Side-chain requirements for a nanobody against a FluMu N-terminal domain protein

A small protein surface that mixes oily and charged groups poses a double problem: a binder must shield the nonpolar side chains from water without stranding the charges and backbone amides beside them. The target here, a Mu-like prophage FluMu N-terminal domain-containing protein from Hyphomicrobiales, presented such a surface, assembled from helix, strand and loop. The binder was a nanobody of 124 residues. All structures and outcomes described below were computed, and none was measured in an experiment.

Target sequence, possibly one domain of the protein: MKTVTILSDFSGYPNGKDERVFAKGDEPELSNEYADLLVSKGLAREVATPKSPAKAEPATPAQKDADA

Starting nanobody: QVQLVESGGGLVQAGGSLKVSCAASGRTFSINLMAWFRQAPGKEREFVSGISRGGRTKYADSVKGRFTISRDNTKNTVSLQMDSLKPEDTAVYYCAADDHPHLDMSIAAAYDYWGQGTQVTVSS

Folding the sequences together gives this model.
């Protein structure tokens, strides 16, 4: 499950049979597959942005201390 | 990849009837939703009618009772029978399709595949 922000009003069928109405600004919790579909169609965006350590892995200057 | 080609458009008098068709080619076995949208000059594209692979249909209120969508899964075609045509039905009619059945058919954003359109003109 993941949470998304709905970007426009629309209706869908997350389970294939039951209609569910989504309103702009809603933050529903949806299955990963359905959330990804909505994002791919531009109807939603994920609430949490993945964070990568910005060059914190071996790219940190931890191993090049020789100095100058 | 799916290609969509519309046909059957033309000029018809108000009160008349016309049938437009859309043929899909390419990887058509995965197609679930098929729909018709239309756009008149100077107006936004609007939903007309849609049909799922299982036969679920939807119609815009402005065409309900006058237009009938049907689908031939063997030929991968969708047709729109348009009866009691009015001048305000004049537009370019676009066929649209998508693999995913889990969105409302009326949403243009739901469709990845689009045809080039066929002109329907209704004169008084």
């Amino acid at each position: 499950m993941k949470t998304v922000t709905i970007l426009s009003d629309f209706s869908g069928y997350p389970n294939g049979k039951d209609e569910r109405v989504f309103a702009k600004g809603d933050e529903p919790e949806l299955s990963n597959e359905y959330a990804d579909l909505l994002v791919s169609k531009g109807l939603a965006r994920e609430v949490a942005t993945p964070k990568s350590p910005a060059k914190a892995e071996p790219a940190t200057p931890a191993q090049k201390d020789a100095d100058a | 990849q799916v290609q969509l080609v519309e046909s059957g458009g033309g000029l018809v008098q108000a009160g008349g009837s016309l049938k437009v068709s859309c043929a899909a080619s390419g990887r058509t076995f995965s197609i679930n939703l098929m729909a018709w949208f239309r756009q008149a000059p100077g107006k936004e594209r609007e939903f007309v009618s849609g049909i799922s692979r299982g036969g679920r249909t939807k119609y815009a209120d402005s065409v309900k009772g006058r237009f009938t969508i049907s689908r031939d899964n063997t030929k991968n075609t969708v047709s729109l029978q348009m009866d009691s045509l009015k001048p305000e039905d004049t537009a370019v009619y676009y066929c649209a399709a998508d693999d995913h059945p889990h969105l409302d058919m009326s949403i243009a954003a739901a469709y990845d595949y689009w045809g080039q359109g066929t002109q329907v003109t209704v004169s008084s």

Residues were numbered sequentially along each chain, without an antibody numbering scheme. Every mutation fell in CDR3, the nanobody's third hypervariable loop, so positions from 98 upward belong to the binder and all lower numbers to the target. Each mutant was made from the best design so far, called the parent, and compared with it. The starting design had no reliable placement on the target.

The first mutant, Y111E, exchanged an aromatic residue late in CDR3 for an acid. With the parent unplaced, the tyrosine had no known partner. The calculation disfavored the change. The mutant could not be positioned with confidence either, so no contact explained the result, and Y111 was kept.

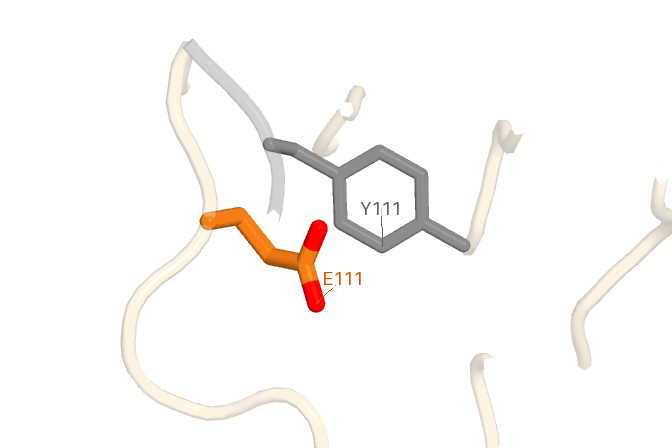
Close-up of Y111E, with no target residue near enough to be drawn; in the close-ups, old side chains are gray, new ones orange and target residues blue. Only one of the repeated predictions is pictured each time, with dashes for its possible hydrogen bonds; only those that persist from model to model count as bonds in the text.

D98R+H100M+Y111T reversed a charge, replaced a histidine with a flexible nonpolar chain and shortened the tyrosine to a threonine. None of the old residues had assignable contacts. This mutant was expected to be a weaker binder than the parent. Its placement remained uncertain, and the loss could not be traced to any one mutation.

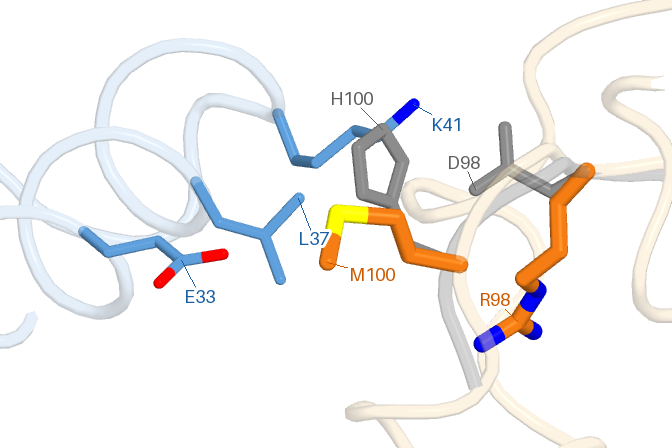
Close-up of H100M and D98R with target residues E33, L37 and K41.

A110E put a carboxylate in place of a methyl group whose surroundings on the target were likewise unknown. It was disfavored by the calculation. No dependable pose emerged to suggest why, and the starting design remained the parent.

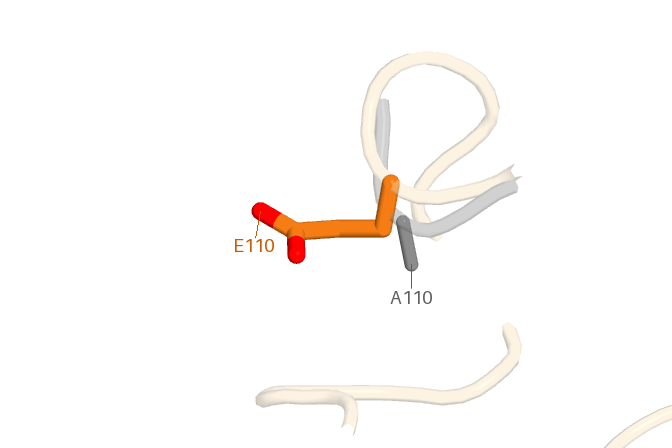
Close-up of A110E, with no target residue near enough to be drawn.

H102L replaced a polar ring in the middle of CDR3, again without defined contacts, by an aliphatic side chain. The modelled interface improved, and the nanobody now took up a credible position. L102 lay against the target's helical Y34, while its backbone hydrogen-bonded to Y34 and to the backbone of Y13 in a target loop. Elsewhere in CDR3, D98 and D112 formed salt bridges with the target's K41, and D104 paired with the backbone of S11. Leucine probably suited the face of the tyrosine better than histidine, which is more costly to remove from water, and so helped seat the main chain. H102L became the parent.

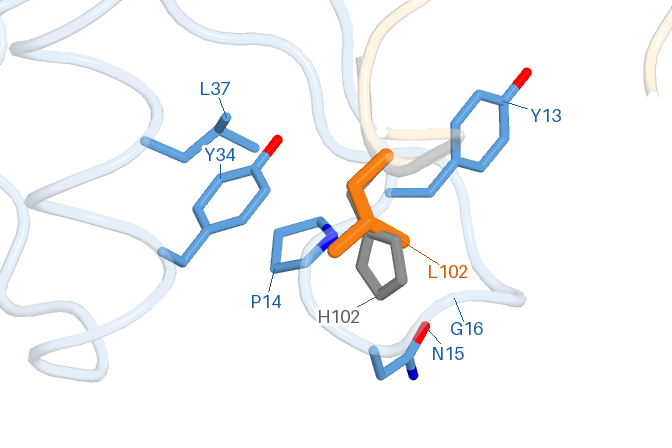
Close-up of H102L with target residues Y13, P14, N15, G16, Y34 and L37.

D98Q substituted a longer, neutral amide for an aspartate that was paired with the target's K41. The modelled interface deteriorated, and the pose was no longer trustworthy. Glutamine can accept a hydrogen bond from lysine but cannot balance its charge, so the salt bridge itself seemed to matter. D98 was retained.

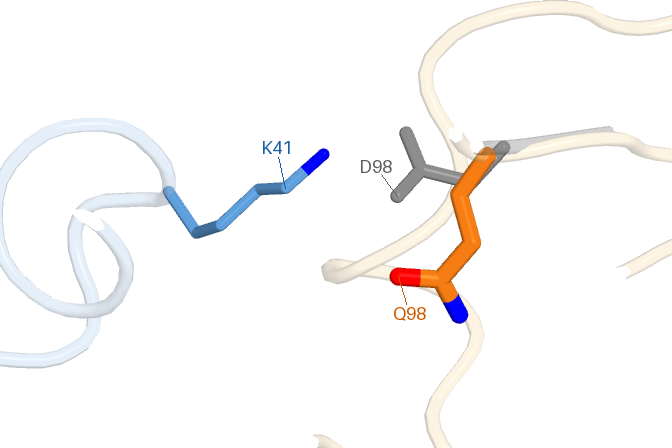
Close-up of D98Q with target residue K41.

P101R introduced a long basic side chain at a proline that only grazed the target's Y13. The calculation was essentially indifferent. The arginine made a hydrogen bond to the backbone of G16 in the target loop, but such a bond may gain little over the bonds to water that it replaces, particularly when a flexible chain must be ordered to form it. The parent kept its proline.

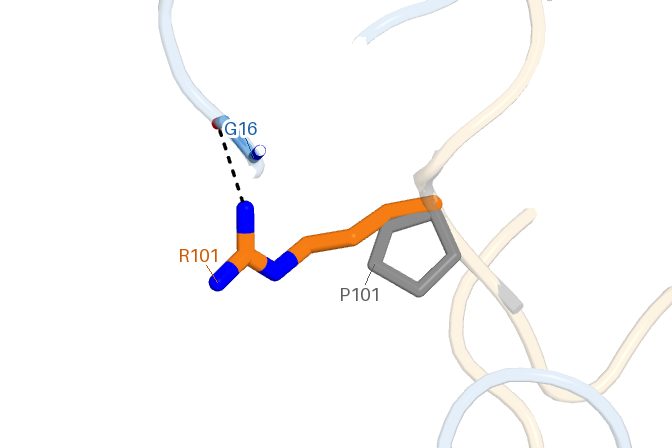
Close-up of P101R with target residue G16.

D98N+L102W+D112N neutralized the aspartates that bridged to the target's K41 and enlarged the leucine that rested on Y34 and bonded through its backbone to Y13 and Y34. The mutant was expected to be a much weaker binder. It had no convincing pose. Leaving K41 without an acidic partner was a plausible cause, in line with D98Q, but the bulk of the tryptophan could also have contributed. None of these mutations was kept.

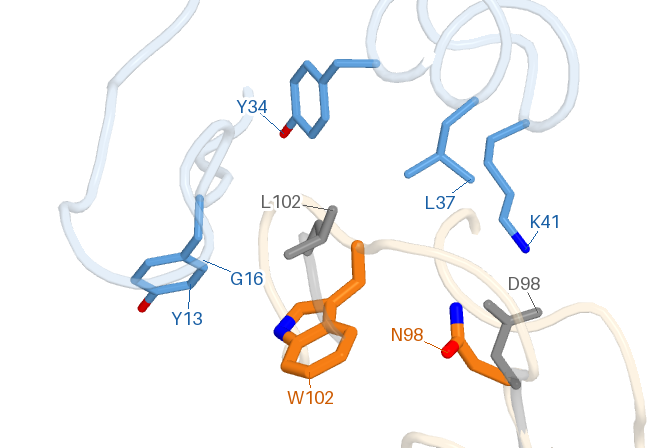
Close-up of L102W and D98N with target residues Y13, G16, Y34, L37 and K41.

L102F tested an aromatic ring alone in place of the leucine beside the target's Y34. The modelled interface was about as good as before. F102 preserved the backbone hydrogen bonds to Y13 and Y34 and spread across G16, Y34 and L37. The wider contact brought no clear gain, which suggested that leucine already supplied the nonpolar cover that was useful here. L102 stayed in the parent.

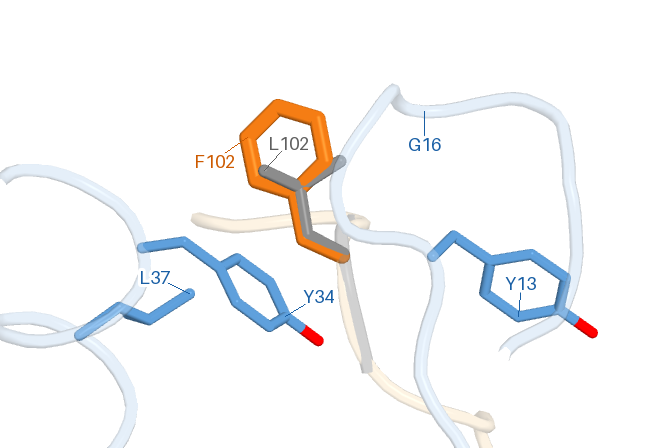
Close-up of L102F with target residues Y13, G16, Y34 and L37.

D104L removed an aspartate that leaned on the target's strand residue S11 and shared a main-chain hydrogen bond with it, while lying close to the like charge of E19. The calculation strongly disfavored this mutant, and its placement became uncertain. Relieving the apparent repulsion evidently did not pay for what was lost. Since leucine has the same backbone groups, the aspartate side chain may have helped hold the loop in the shape needed to meet S11, although the contacts did not establish this.

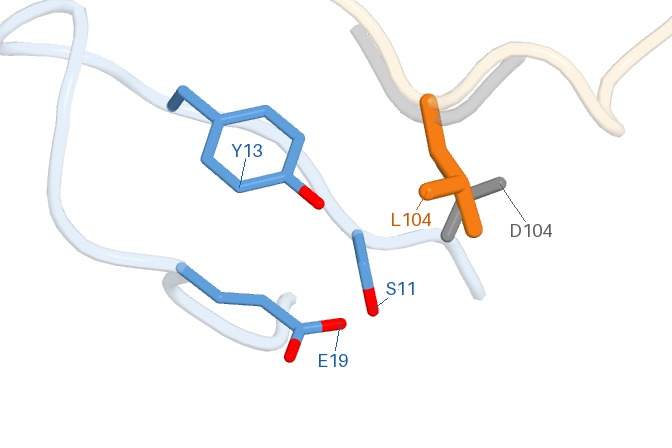
Close-up of D104L with target residues S11, Y13 and E19.

D98E lengthened the acid that was paired with the target's K41 by one methylene group. The mutant was expected to be a stronger binder. E98 kept the salt bridge, and the extra reach may have let it meet the lysine with better geometry. Glutamine, of similar length but uncharged, had been disfavored here, so length apparently helped only in combination with charge. D98E joined H102L in the new parent, in which L102 also touched the target's L37.

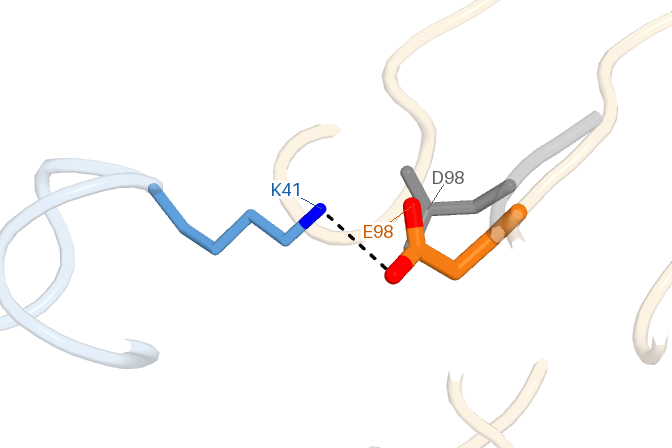
Close-up of D98E with target residue K41.

D104T returned to the aspartate that was bonded to the target's S11 and sat near E19, this time with a small polar replacement. The modelled interface deteriorated sharply, leaving no secure pose. Both a nonpolar residue and a hydroxyl-bearing one had now fared badly here, so polarity alone seemed insufficient. The charge or particular shape of aspartate was probably required, and D104 was kept.

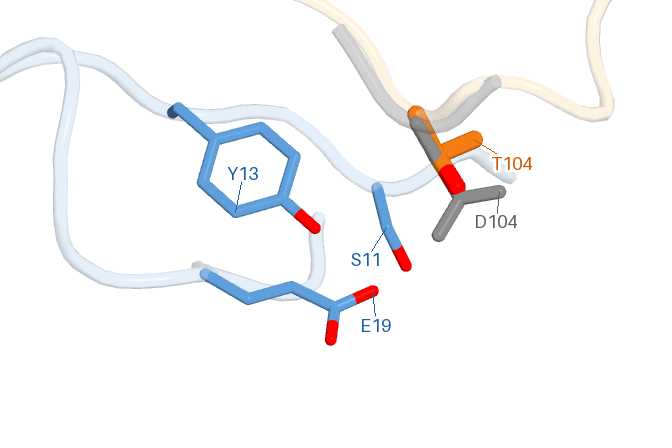
Close-up of D104T with target residues S11, Y13 and E19.

E98D+L102K+A109Y shortened the acid facing the target's K41, put a charge in place of the leucine on Y34 and L37, and enlarged an alanine that rested on L43. This combination was heavily disfavored by the calculation. The nanobody could no longer be placed reliably. Aspartate at 98 had supported a pose earlier, so suspicion fell more on a lysine amid nonpolar groups or on crowding by the tyrosine, but the effects could not be separated. The parent was unchanged.

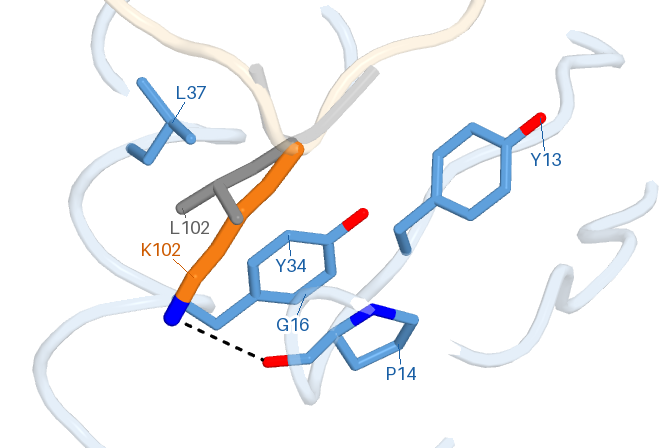
Close-up of L102K with target residues Y13, P14, G16, Y34 and L37.

H100W+L102I+I107R altered a histidine lying on the target's L37, the leucine on Y34 and L37, and an isoleucine lying on F10 in the strand. A much weaker binder was predicted, and the pose was lost. Each mutation carried a possible cost: tryptophan added bulk beside the helix, isoleucine branched close to a hydrogen-bonded backbone, and arginine brought charge to a nonpolar contact. None could be singled out, and all were discarded.

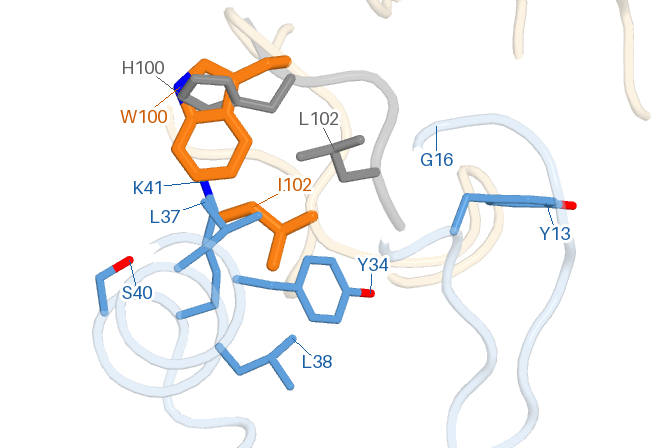
Close-up of L102I and H100W with target residues Y13, G16, Y34, L37, L38, S40 and K41.

L102G+L103I+D112L deleted the side chain covering the target's Y34 and L37, reshaped the leucine that sat against F10 and L43, and removed an acid paired with K41. The modelled interface deteriorated greatly. No firm placement remained. Lost packing, a more flexible loop and a missing salt bridge were all reasonable explanations, and the mutant did not show whether isoleucine alone would have been tolerated at 103. It was not carried forward.

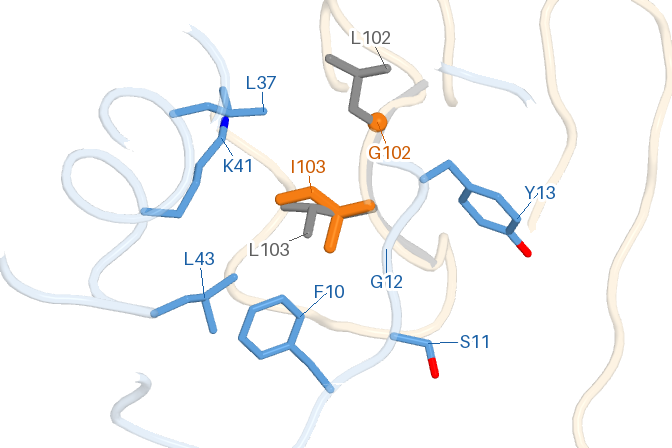
Close-up of L103I and L102G with target residues F10, S11, G12, Y13, L37, K41 and L43.

L103Q changed only the leucine in contact with the target's F10 and L43, giving it a polar side chain of comparable size. The calculation disfavored it by a wide margin and found no dependable pose. An amide set against phenylalanine and leucine would give up its water without finding hydrogen-bond partners in those side chains. L103 therefore appeared to be a hydrophobic anchor, and it was retained.

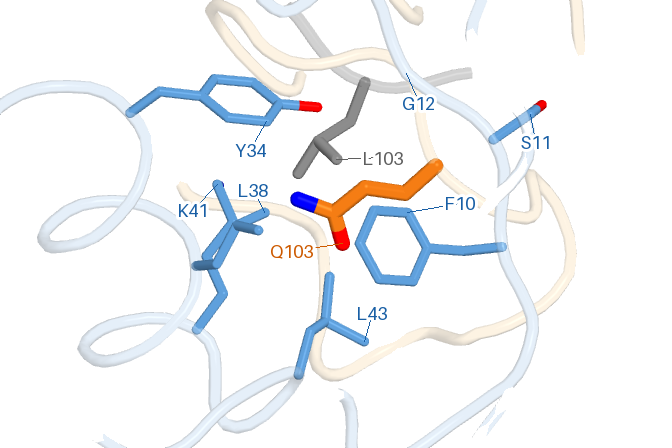
Close-up of L103Q with target residues F10, S11, G12, Y34, L38, K41 and L43.

A109W placed the largest aromatic side chain where a methyl group had touched the target's L43. The mutant was expected to be a far weaker binder than the parent. Its position on the target was unresolved. A broad, rigid ring probably did not fit so near L43, a reading consistent with the earlier mutant containing A109Y. The parent again stood.

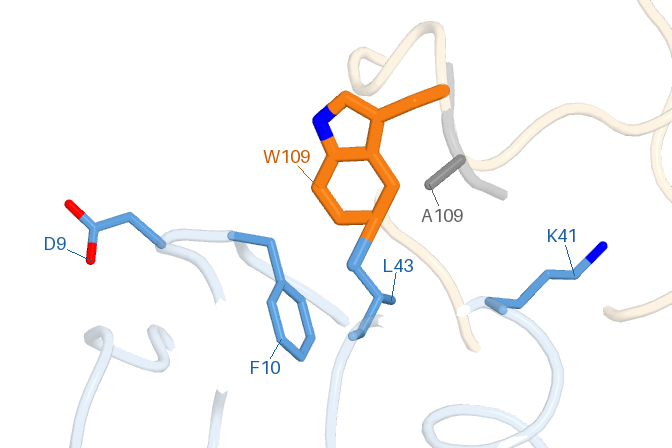
Close-up of A109W with target residues D9, F10, K41 and L43.

H100S+I107V+A109E shrank the histidine on the target's L37, trimmed the isoleucine on F10, and replaced the alanine on L43 with an acid. The modelled interface improved greatly. S100 only brushed L37, V107 contacted both F10 and L43, and E109 still lay against L43. The smaller residues may have let the loop settle more closely on the nonpolar patch. Unlike an aromatic ring, glutamate could plausibly rest its slender stem on L43 and turn its charge toward water. No mutation was tested alone, however, and the contacts did not fully account for so large a gain. This mutant became the parent.

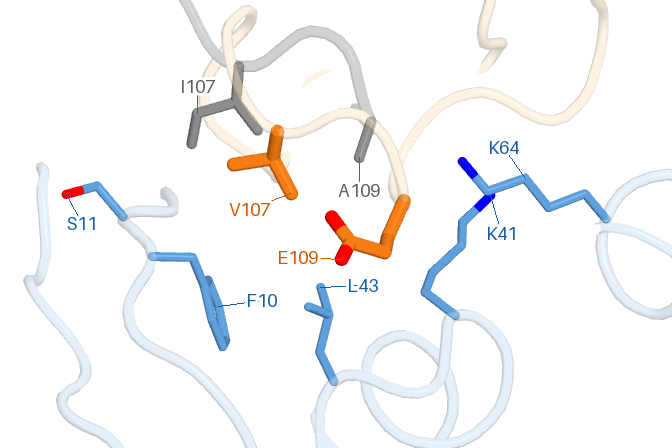
Close-up of I107V and A109E with target residues F10, S11, K41, L43 and K64.

That design, D98E+H100S+H102L+I107V+A109E relative to the start, was the best overall. It had a confidently modelled interface and was expected to be a much stronger binder than the starting nanobody.

Final sequence: QVQLVESGGGLVQAGGSLKVSCAASGRTFSINLMAWFRQAPGKEREFVSGISRGGRTKYADSVKGRFTISRDNTKNTVSLQMDSLKPEDTAVYYCAAEDSPLLDMSVAEAYDYWGQGTQVTVSS

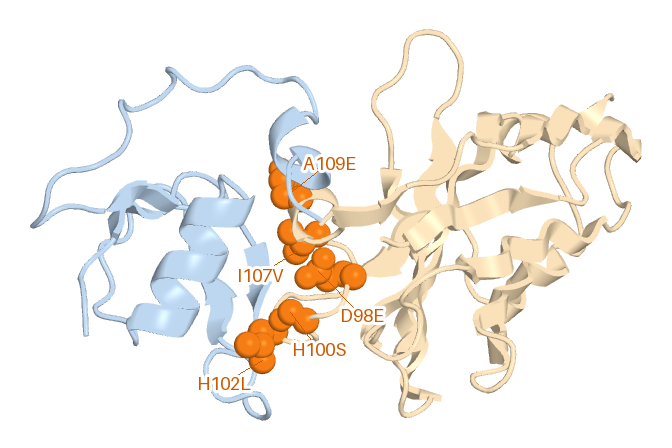
The whole final complex, with the target in pale blue, the binder in pale orange and the side chains that differ from the start as orange spheres.

Taken together, the predictions favored a CDR3 that covered the target's nonpolar patches and met its lysine with negative charge. Binder position 102 called for leucine or phenylalanine against Y34 and L37, with its backbone bonded to Y13 and Y34. Position 103 called for leucine against F10 and L43, accompanied in the best design by valine at 107. The target's K41 was best served by glutamate at 98, alongside D112 and a hydrogen bond from the backbone of A110, although the need for D112 was never tested alone. Aspartate was preferred at 104, against S11, despite the nearby E19. Serine at 100 and glutamate at 109 were favored as a set with V107, while arginine at 101 added nothing evident. The changes to avoid, according to the calculation, were neutralizing position 98, making 103 polar, replacing D104 with leucine or threonine, and forcing a large aromatic ring against L43 from position 109.